A nanobody on a DUF3240 domain, one variant at a time

The target is a DUF3240 domain-containing protein from Methylobacillus, and the binder is a nanobody, a single antibody domain that grips its target with three loops called CDR1, CDR2 and CDR3.

Target sequence: MSHTLIQLVVADRLEEAVIDWLLHYPQPLVFETGEVRQYGQPLHSLKEKVAGCRQQVLFTLELPSGQVDDLRSGLYQHFSTELVRFRAMKLE
Starting nanobody: QVQLVESGGGLVQAGGSLRLSCAASGFDLSGIHRYWYRQAPGKEREWVAAISPGSTMIRYADSVKGRFTISRDNAKNTVYLQMNSLKPEDTAVYYCNVRIYEGGGAARDYWGQGTQVTVSA

In silico complex, binder last:
């Protein structure tokens, strides 16, 4: 069974909602969270311009590869693609 | 708004089978987890089963594992509960539930009105 490493990059204000969503998954999911600073994009808010970066939360979890599309579709049904970014890396 | 309607309940003898349905309207739930709960007279509502949007993640309460099967048909916006080998202790009102994260990320639960299942000895 192959596995895929999932990263979710989530706007700060949605951190608790995404945690709640993952904890209510039909099967237990183990994930890690960490604060990250994003550089290189145009910054629009005063808060971001003063900080020089966009602060976000990184979620990391590993899933059997057959479950990845299921998680991705649920994520984007609940949360805007502008506020949550999904990355997947297949592990062999 | 999201409306959930359960159906398929009834009276059945122990060892029998029933299939419950929960049709949803007002919102496309194809990307949303679907849940079944039940509540026996005088007891608290208890979780029974859950299924992920793509049906790749499914979980059951220990008391029903091996006897109940949850499934979904996203084209019909409907979740099902196939109940086999029914026991008198399965007697309850069965509810379907969804949890949605609105606008600002706030979680909100929606419930159906329930369908009665009665299992006679």
């Amino acid at each position: 069974m192959s596995h895929t490493l999932i990263q979710l990059v989530v706007a700060d204000r949605l951190e608790e909602a995404v945690i709640d969503w993952l904890l209510h998954y039909p099967q237990p999911l183990v994930f890690e969270t960490g604060e990250v600073r994003q550089y290189g994009q145009p910054l629009h808010s005063l808060k971001e311009k003063v900080a020089g970066c966009r602060q976000q939360v990184l979620f990391t979890l590993e899933l059997p590869s057959g479950q990845v599309d299921d998680l991705r579709s649920g994520l984007y049904q609940h949360f805007s693609t502008e506020l949550v970014r999904f990355r997947a890396m297949k592990l062999e | 708004q999201v409306q959930l309607v359960e159906s398929g309940g009834g009276l059945v003898q122990a060892g029998g089978s029933l299939r419950l349905s929960c049709a949803a309207s007002g919102f496309d739930l194809s990307g949303i987890h679907r849940y079944w709960y039940r509540q026996a007279p005088g007891k608290e509502r208890e979780w029974v089963a859950a299924i992920s949007p793509g049906s790749t993640m499914i979980r059951y309460a220990d008391s029903v594992k091996g006897r109940f099967t949850i499934s979904r048909d996203n084209a019909k916006n409907t979740v099902y509960l196939q109940m086999n080998s029914l026991k008198p202790e399965d007697t309850a009102v069965y509810y379907c539930n969804v949890r949605i994260y609105e606008g600002g990320g706030a979680a909100r639960d929606y419930w159906g009105q329930g369908t009665q299942v009665t299992v006679s000895a």

Every structure and every outcome below was computed, and none was measured in a laboratory. Residues are numbered sequentially along each chain as shown.

The site on the target is built from two helical stretches, one holding R13, E16, A17, D20, W21 and H24, the other holding Q67, D70, S73, G74, Q77 and H78. Beside them lie the loop residues Y25, P26, Q27 and P28, and F79. It offers acidic groups at D20 and D70 and greasier surface around W21, Y25 and P26.

In the starting model, the binder's CDR2 gathered around D70. The side chains of S52 and T56 hydrogen-bonded to it, as did the backbones of G54, S55 and T56. In CDR3, R99 formed a salt bridge with D20, while Y101 lay against A17, D20, W21, H78 and F79. CDR1 reached Q77, H78, H24 and the Y25-P26 loop.

Each variant was made from the best design so far, the baseline, and replaced it only if it was predicted to bind more tightly.

1. The first variant carried M57→H, in CDR2. It was predicted to bind more weakly than the baseline, which stayed in place. M57 had rested on the target's Y25, Q27, Q67 and D70. H57 kept most of that, added P26 and gained a hydrogen bond to Q67, but lost D70. The extra bond evidently did not pay for the change, perhaps because a polar ring suits this spot less well than a greasy side chain.

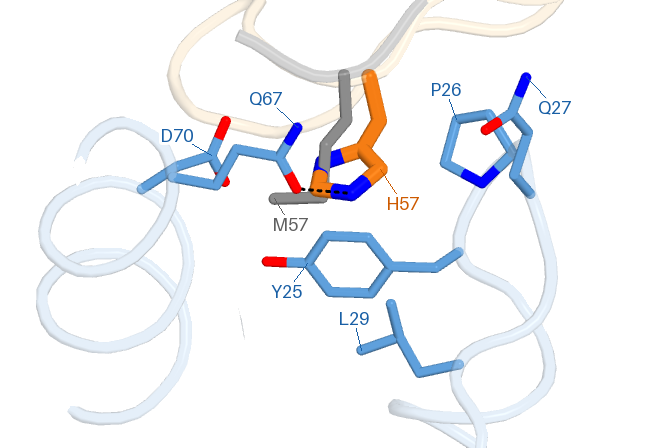
M57→H in close-up, with the old side chain in gray, the new one in orange and target residues including Y25, Q27, Q67 and D70 in blue. Each close-up shows one of several predicted models, with close polar atoms joined by dashes; the discussion ignores those that don't recur across predictions.

2. Next came T56→P, also in CDR2. The mutation was predicted to be severely damaging, and the baseline was kept. T56 had held D70 through both its side chain and its backbone, and had also touched Q67. The model found no reliable placement for the variant. Proline has neither a hydroxyl nor a backbone NH to offer, which probably cost much of the grip on D70.

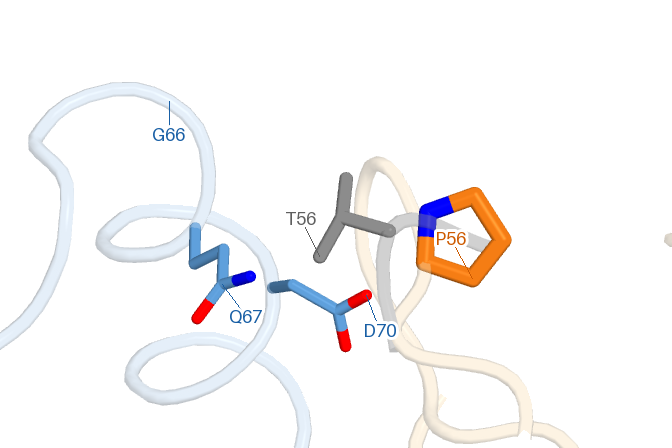
T56→P, laid onto the earlier design's pose, near the target's G66, Q67 and D70.

3. This variant changed S52→Q in CDR2. The predicted effect was strongly negative, so the baseline did not move. The small S52 had hydrogen-bonded to D70 through its side chain while resting on P26. With glutamine, the modelled complex was too uncertain to read contacts from. Glutamine is also polar, so its greater length is the likelier problem.

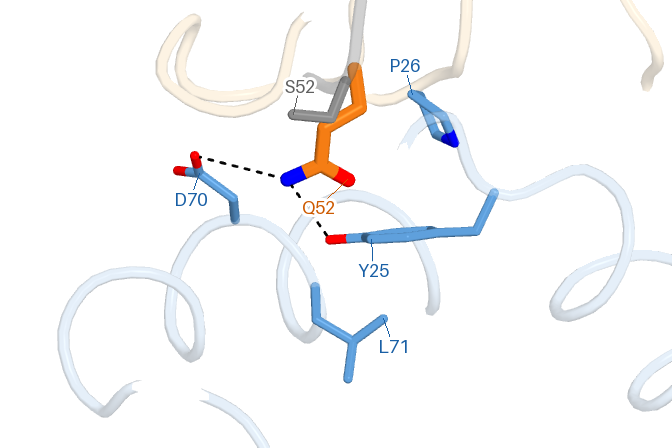
S52→Q in close-up, with the target's Y25, P26, D70 and L71.

4. In CDR3, G105→A added a single methyl group. The variant was predicted to bind more weakly, and the baseline carried on. G105 had only grazed L14 and A17 on the target, and A105 made no lasting contact at all. So small a loss hardly explains the result; alanine's lower flexibility may have played a part.

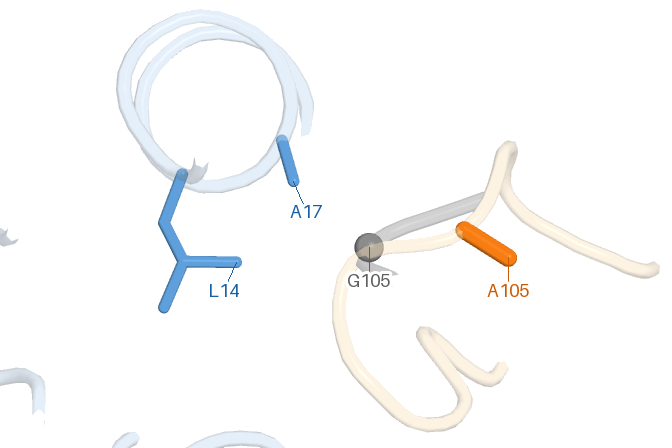
G105→A in close-up, with the target's L14 and A17.

5. G31→Y put a large aromatic side chain into CDR1. It was predicted to destabilize the complex badly, and the baseline remained. G31 had contributed a hydrogen bond from its backbone to Q77. The variant's pose could not be trusted, so the fate of that bond is unknown, but a ring as big as tyrosine's may simply not have fitted.

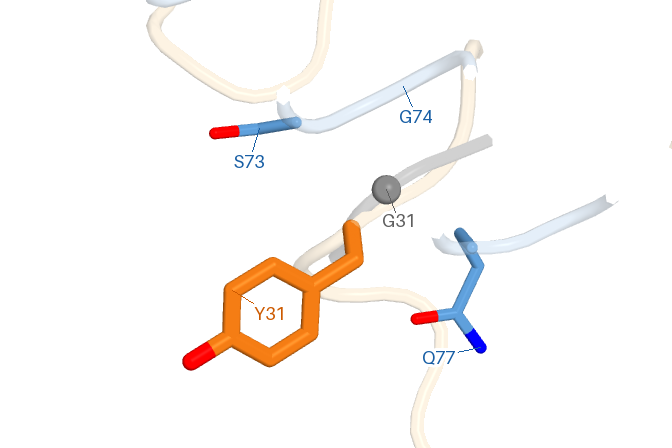
G31→Y in close-up, with the target's S73, G74 and Q77.

6. P53→H altered the tip of CDR2. This too was predicted to be highly damaging, and the baseline was unchanged. P53 had made only marginal contact with D70, S73 and G74, so lost contacts do not account for so large an effect. The variant gave no dependable pose. One possibility is that the rigid proline helped to hold the loop in shape.

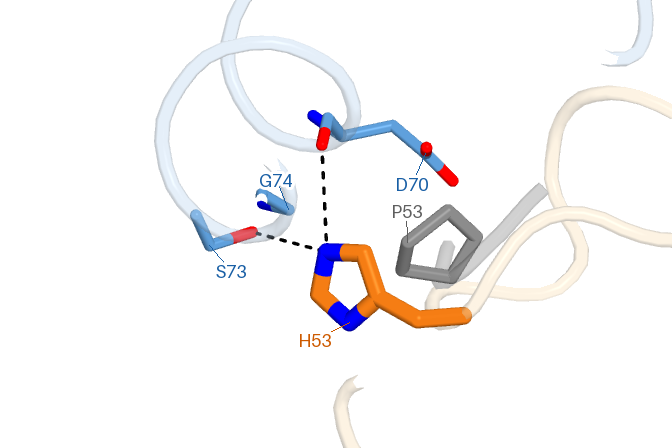
P53→H in close-up, with the target's D70, S73 and G74.

7. Four mutations arrived together: H33→E + A50→Y + P53→R + S55→Y. The variant was predicted to bind far more weakly, leaving the baseline as it was. H33 had rested on Y25 and P26, A50 on P26, and the backbone of S55 had bonded to D70. None of these contacts could be confirmed in the variant. Three of the new side chains are much bulkier than the old ones, a plausible source of crowding, but the blame cannot be divided among the four.

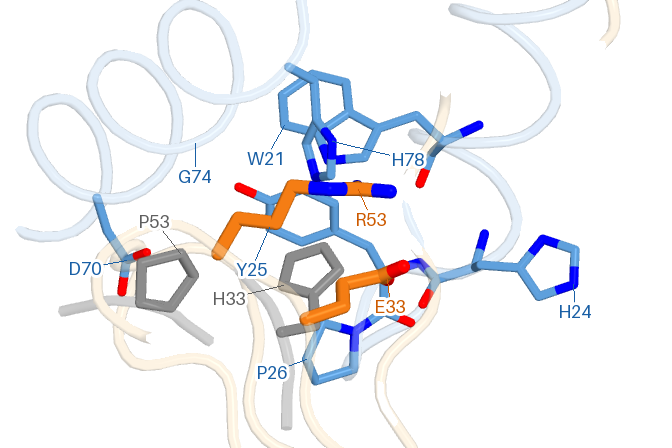
H33→E and P53→R, laid onto the earlier design's pose, with target residues including Y25, P26, D70 and G74.

8. G54→F swapped the smallest residue in CDR2 for a large aromatic one. The predicted effect was strongly negative, and the baseline stood. G54 had met D70 with a hydrogen bond from its backbone, which needs a close approach. The model could not place the variant with confidence; the bulk of phenylalanine probably kept the loop from coming so near.

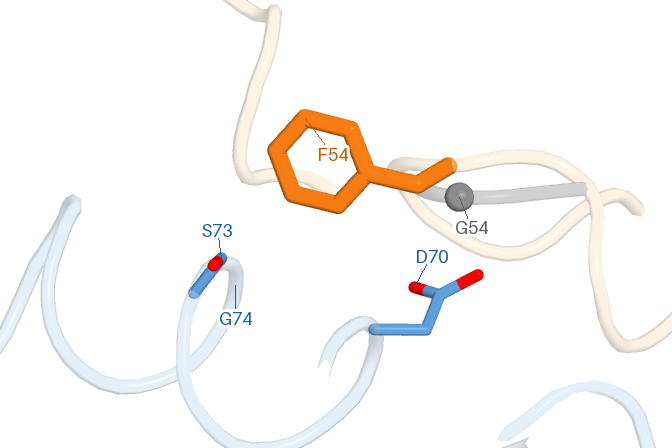
G54→F in close-up, with the target's D70, S73 and G74.

9. S52→Y returned to a position already tried. The variant was predicted to bind much more weakly, and the baseline was retained. As before, what was at stake was the side-chain hydrogen bond from S52 to D70 and the contact with P26, and again no trustworthy pose emerged. Tyrosine has a hydroxyl, as serine does, but carries it on a large ring, so size again looks like the obstacle.

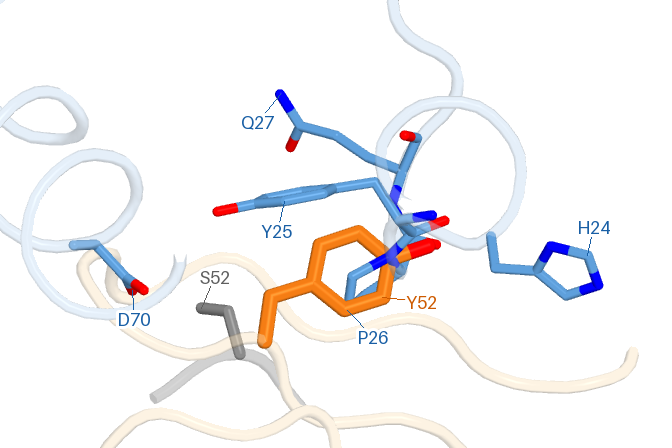
S52→Y, laid onto the earlier design's pose, with target residues including Y25, P26 and D70.

10. H33→N shortened a CDR1 side chain. This mutation was predicted to be advantageous, and the variant became the new baseline. The contacts do not explain why. N33 kept H33's hold on P26 but gave up Y25, while elsewhere D28 lost its backbone hydrogen bond to Q77 and M57 lost its contact with D70. Perhaps the smaller polar side chain simply sat more comfortably against the loop.

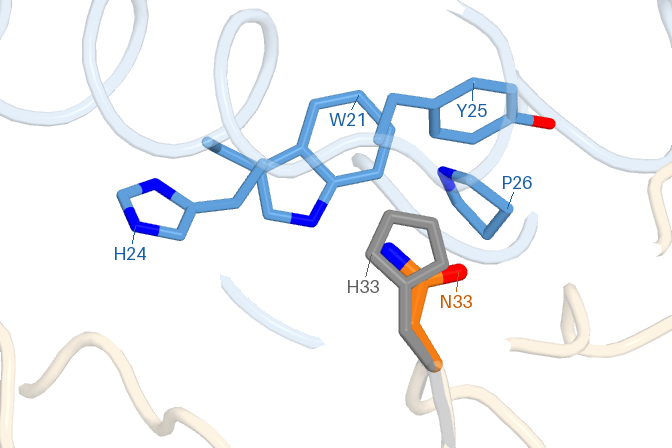
H33→N in close-up, with the target's W21, H24, Y25 and P26.

11. Built on the N33 design, this variant combined G31→S + N33→Y + I100→V + G103→D. It was predicted to be far less stable as a complex, and the N33 baseline was kept. N33 had rested on P26, while the other three had made only fleeting contacts: G31 with G74 and Q77, I100 with H78, and G103 with R13 and L14. The new pose was unreliable. Tyrosine's size at position 33 is one suspect, but the variant does not isolate it.

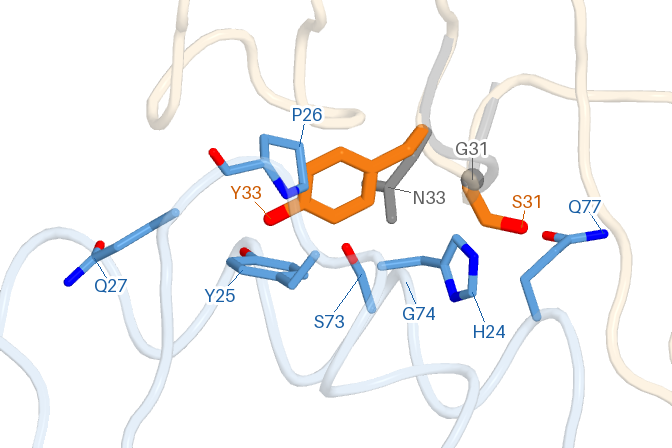
G31→S and N33→Y, laid onto the earlier design's pose, with target residues including P26, G74 and Q77.

12. A106→P was a single mutation in CDR3. It was predicted to be tolerated, with binding about the same, and was not carried forward. Neither A106 nor P106 made a steady contact with the target, which fits the lack of any real change.

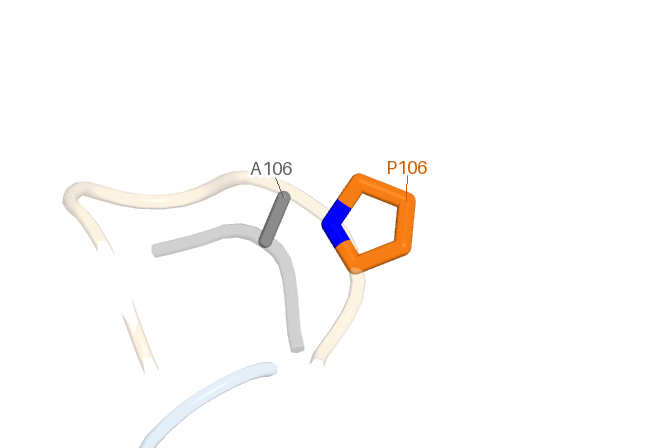
A106→P in close-up, with no target residue near enough to be drawn.

13. R99→Y removed a positive charge from CDR3. The variant was predicted to bind far more weakly, and the baseline held. R99 had formed a salt bridge with the acidic D20 while resting on H24. Y99 kept H24 and a hydrogen bond to D20, and contacts even returned elsewhere: D28 to Q77, N33 to Y25 and M57 to D70. The likeliest reason is the lost charge, which an uncharged hydroxyl could not replace.

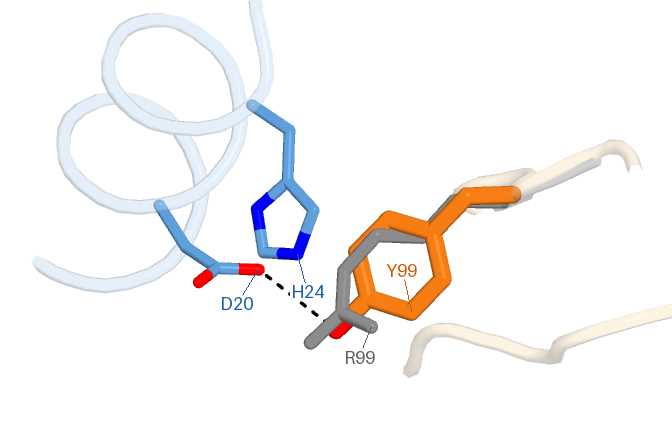
R99→Y in close-up, with the target's D20 and H24.

14. This variant joined Y35→W + S52→A + G54→R + T56→N. The complex was predicted to be strongly destabilized, so the baseline persisted. Y35 had used its side chain to bond to the backbone of H24, and the other three had all bonded to D70. No firm pose was found. Alanine cannot make serine's side-chain hydrogen bond, which may have contributed, though the four effects cannot be separated.

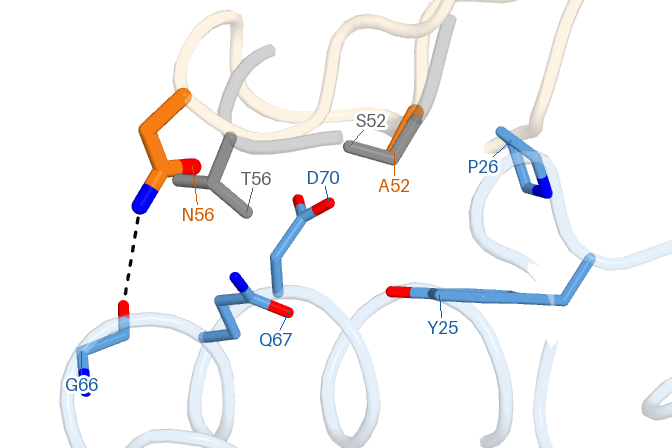
S52→A and T56→N in close-up, with target residues including P26, Q67 and D70.

15. G31→D + G54→Q + S55→R + R99→L came next. Together they were predicted to be severely damaging, and the baseline was not replaced. G54 and S55 had each given D70 a backbone hydrogen bond, and R99 had paired with D20. The variant's placement was uncertain. Leucine cannot form a salt bridge, so a loss at D20 is likely, but the other three may have mattered as well.

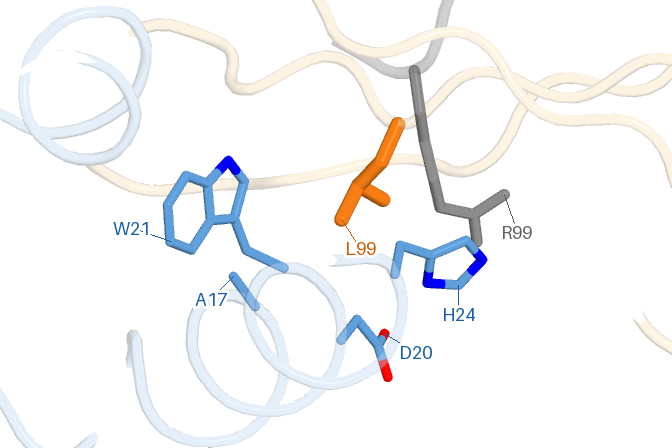
R99→L in close-up, with the target's A17, D20, W21 and H24.

16. Another group followed: S52→R + R59→F + R99→L + Y101→M. The predicted effect was again strongly negative, with no change of baseline. Besides the roles of S52 and R99, R59 had rested on P26 and P28, and Y101 had covered A17, D20, W21, H78 and F79 while hydrogen-bonding to D20, W21 and H78. The model gave no dependable view of what remained. Methionine lacks tyrosine's ring and hydroxyl, a probable loss, but not one that can be weighed alone.

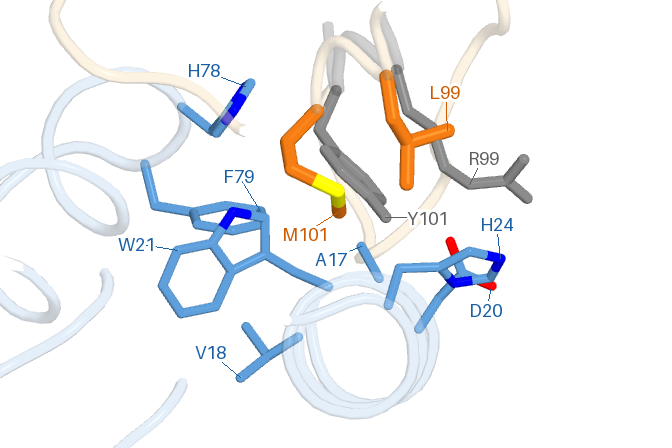
R99→L and Y101→M, laid onto the earlier design's pose, with target residues including D20, W21, H78 and F79.

17. T56→K placed a long, positively charged side chain beside D70. It was predicted to bind much more weakly, and the baseline stayed. K56 kept the backbone hydrogen bond and the contact with D70, but the side-chain hydrogen bond was gone, and so was the one from the backbone of S55. Opposite charge alone was evidently not enough; lysine's length may have disturbed a compact arrangement.

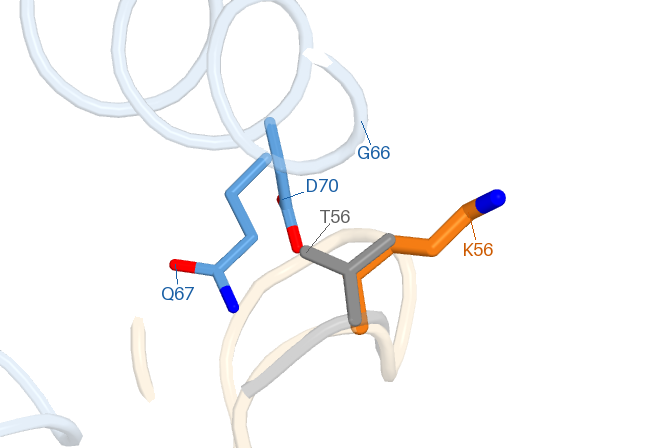
T56→K in close-up, with the target's G66, Q67 and D70.

18. M57→V shortened a greasy side chain in CDR2. The mutation was predicted to stabilize the complex, and the variant became the baseline. M57 had been resting on Y25, Q27 and Q67; V57 kept all three and added P26. A compact, greasy side chain seems to suit this mixed surface.

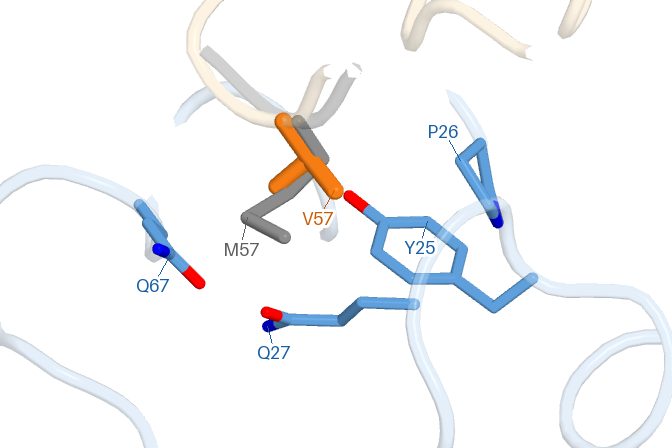
M57→V in close-up, with the target's Y25, P26, Q27 and Q67.

19. Four mutations were added to the N33, V57 design: G31→L + I32→L + A106→P + A107→G. The variant was predicted to bind more tightly and was carried forward. L31 now rested on Q77, and L32 on Q77 as well as H78. P106 touched E16 and D20, and the backbone of G107 hydrogen-bonded to D20. D28 regained its bond to Q77, while V57 let go of Y25. The added contacts fit the gain, but no single mutation can claim it. A106→P alone had made little difference in an earlier baseline.

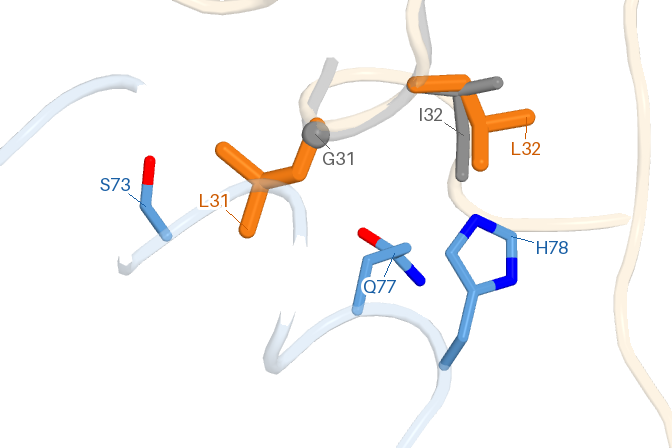
G31→L and I32→L in close-up, with the target's S73, Q77 and H78.

This last variant was the best design overall, and it was predicted to bind far more tightly than the starting nanobody. It differs by six mutations: G31→L, I32→L, H33→N, M57→V, A106→P and A107→G.

Final nanobody: QVQLVESGGGLVQAGGSLRLSCAASGFDLSLLNRYWYRQAPGKEREWVAAISPGSTVIRYADSVKGRFTISRDNAKNTVYLQMNSLKPEDTAVYYCNVRIYEGGGPGRDYWGQGTQVTVSA

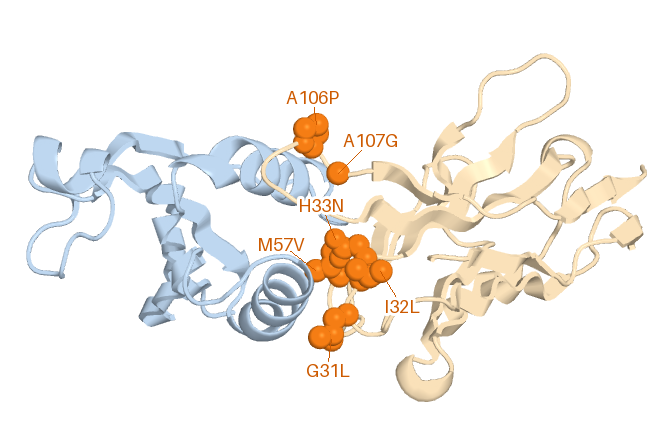
The whole final complex, with the target in pale blue, the binder in pale orange and the side chains that differ from the start as orange spheres.

What this target wants from a binder

The predictions favor a CDR2 that stays small and close around the target's D70. Serine at 52 and threonine at 56 supply side-chain hydrogen bonds, and every replacement tried at either came out far worse, including Q and Y at 52 and P and K at 56 on their own. Glycine at 54 is best left alone, since phenylalanine there was predicted to be very damaging. S55 and its backbone bond look worth keeping, though that position changed only within groups. P53 also merits caution, despite its slight contact.

At D20, the predictions favor a positive charge. R99 supplies it, and tyrosine in its place fell far short. Y101, with its ring and hydroxyl, appears to anchor the surface around W21 and F79, but it was tested only alongside other changes. Nearby, G105 is better kept as glycine.

Position 57, facing P26, Q27 and Q67, prefers a greasy side chain: valine improved on methionine, and histidine did worse. At 33, asparagine was predicted to be better than histidine, while glutamate and tyrosine appeared only in failing groups.

Leucines at 31 and 32, beside Q77 and H78, and the P106-G107 pair near D20 belong to the best design, but their separate worth is unknown. Tyrosine at 31 is one to avoid. In short, the predictions favor compact polar residues at D70, a positive charge at D20 and modest greasy side chains around them, with large residues kept out of the tight turns of CDR2.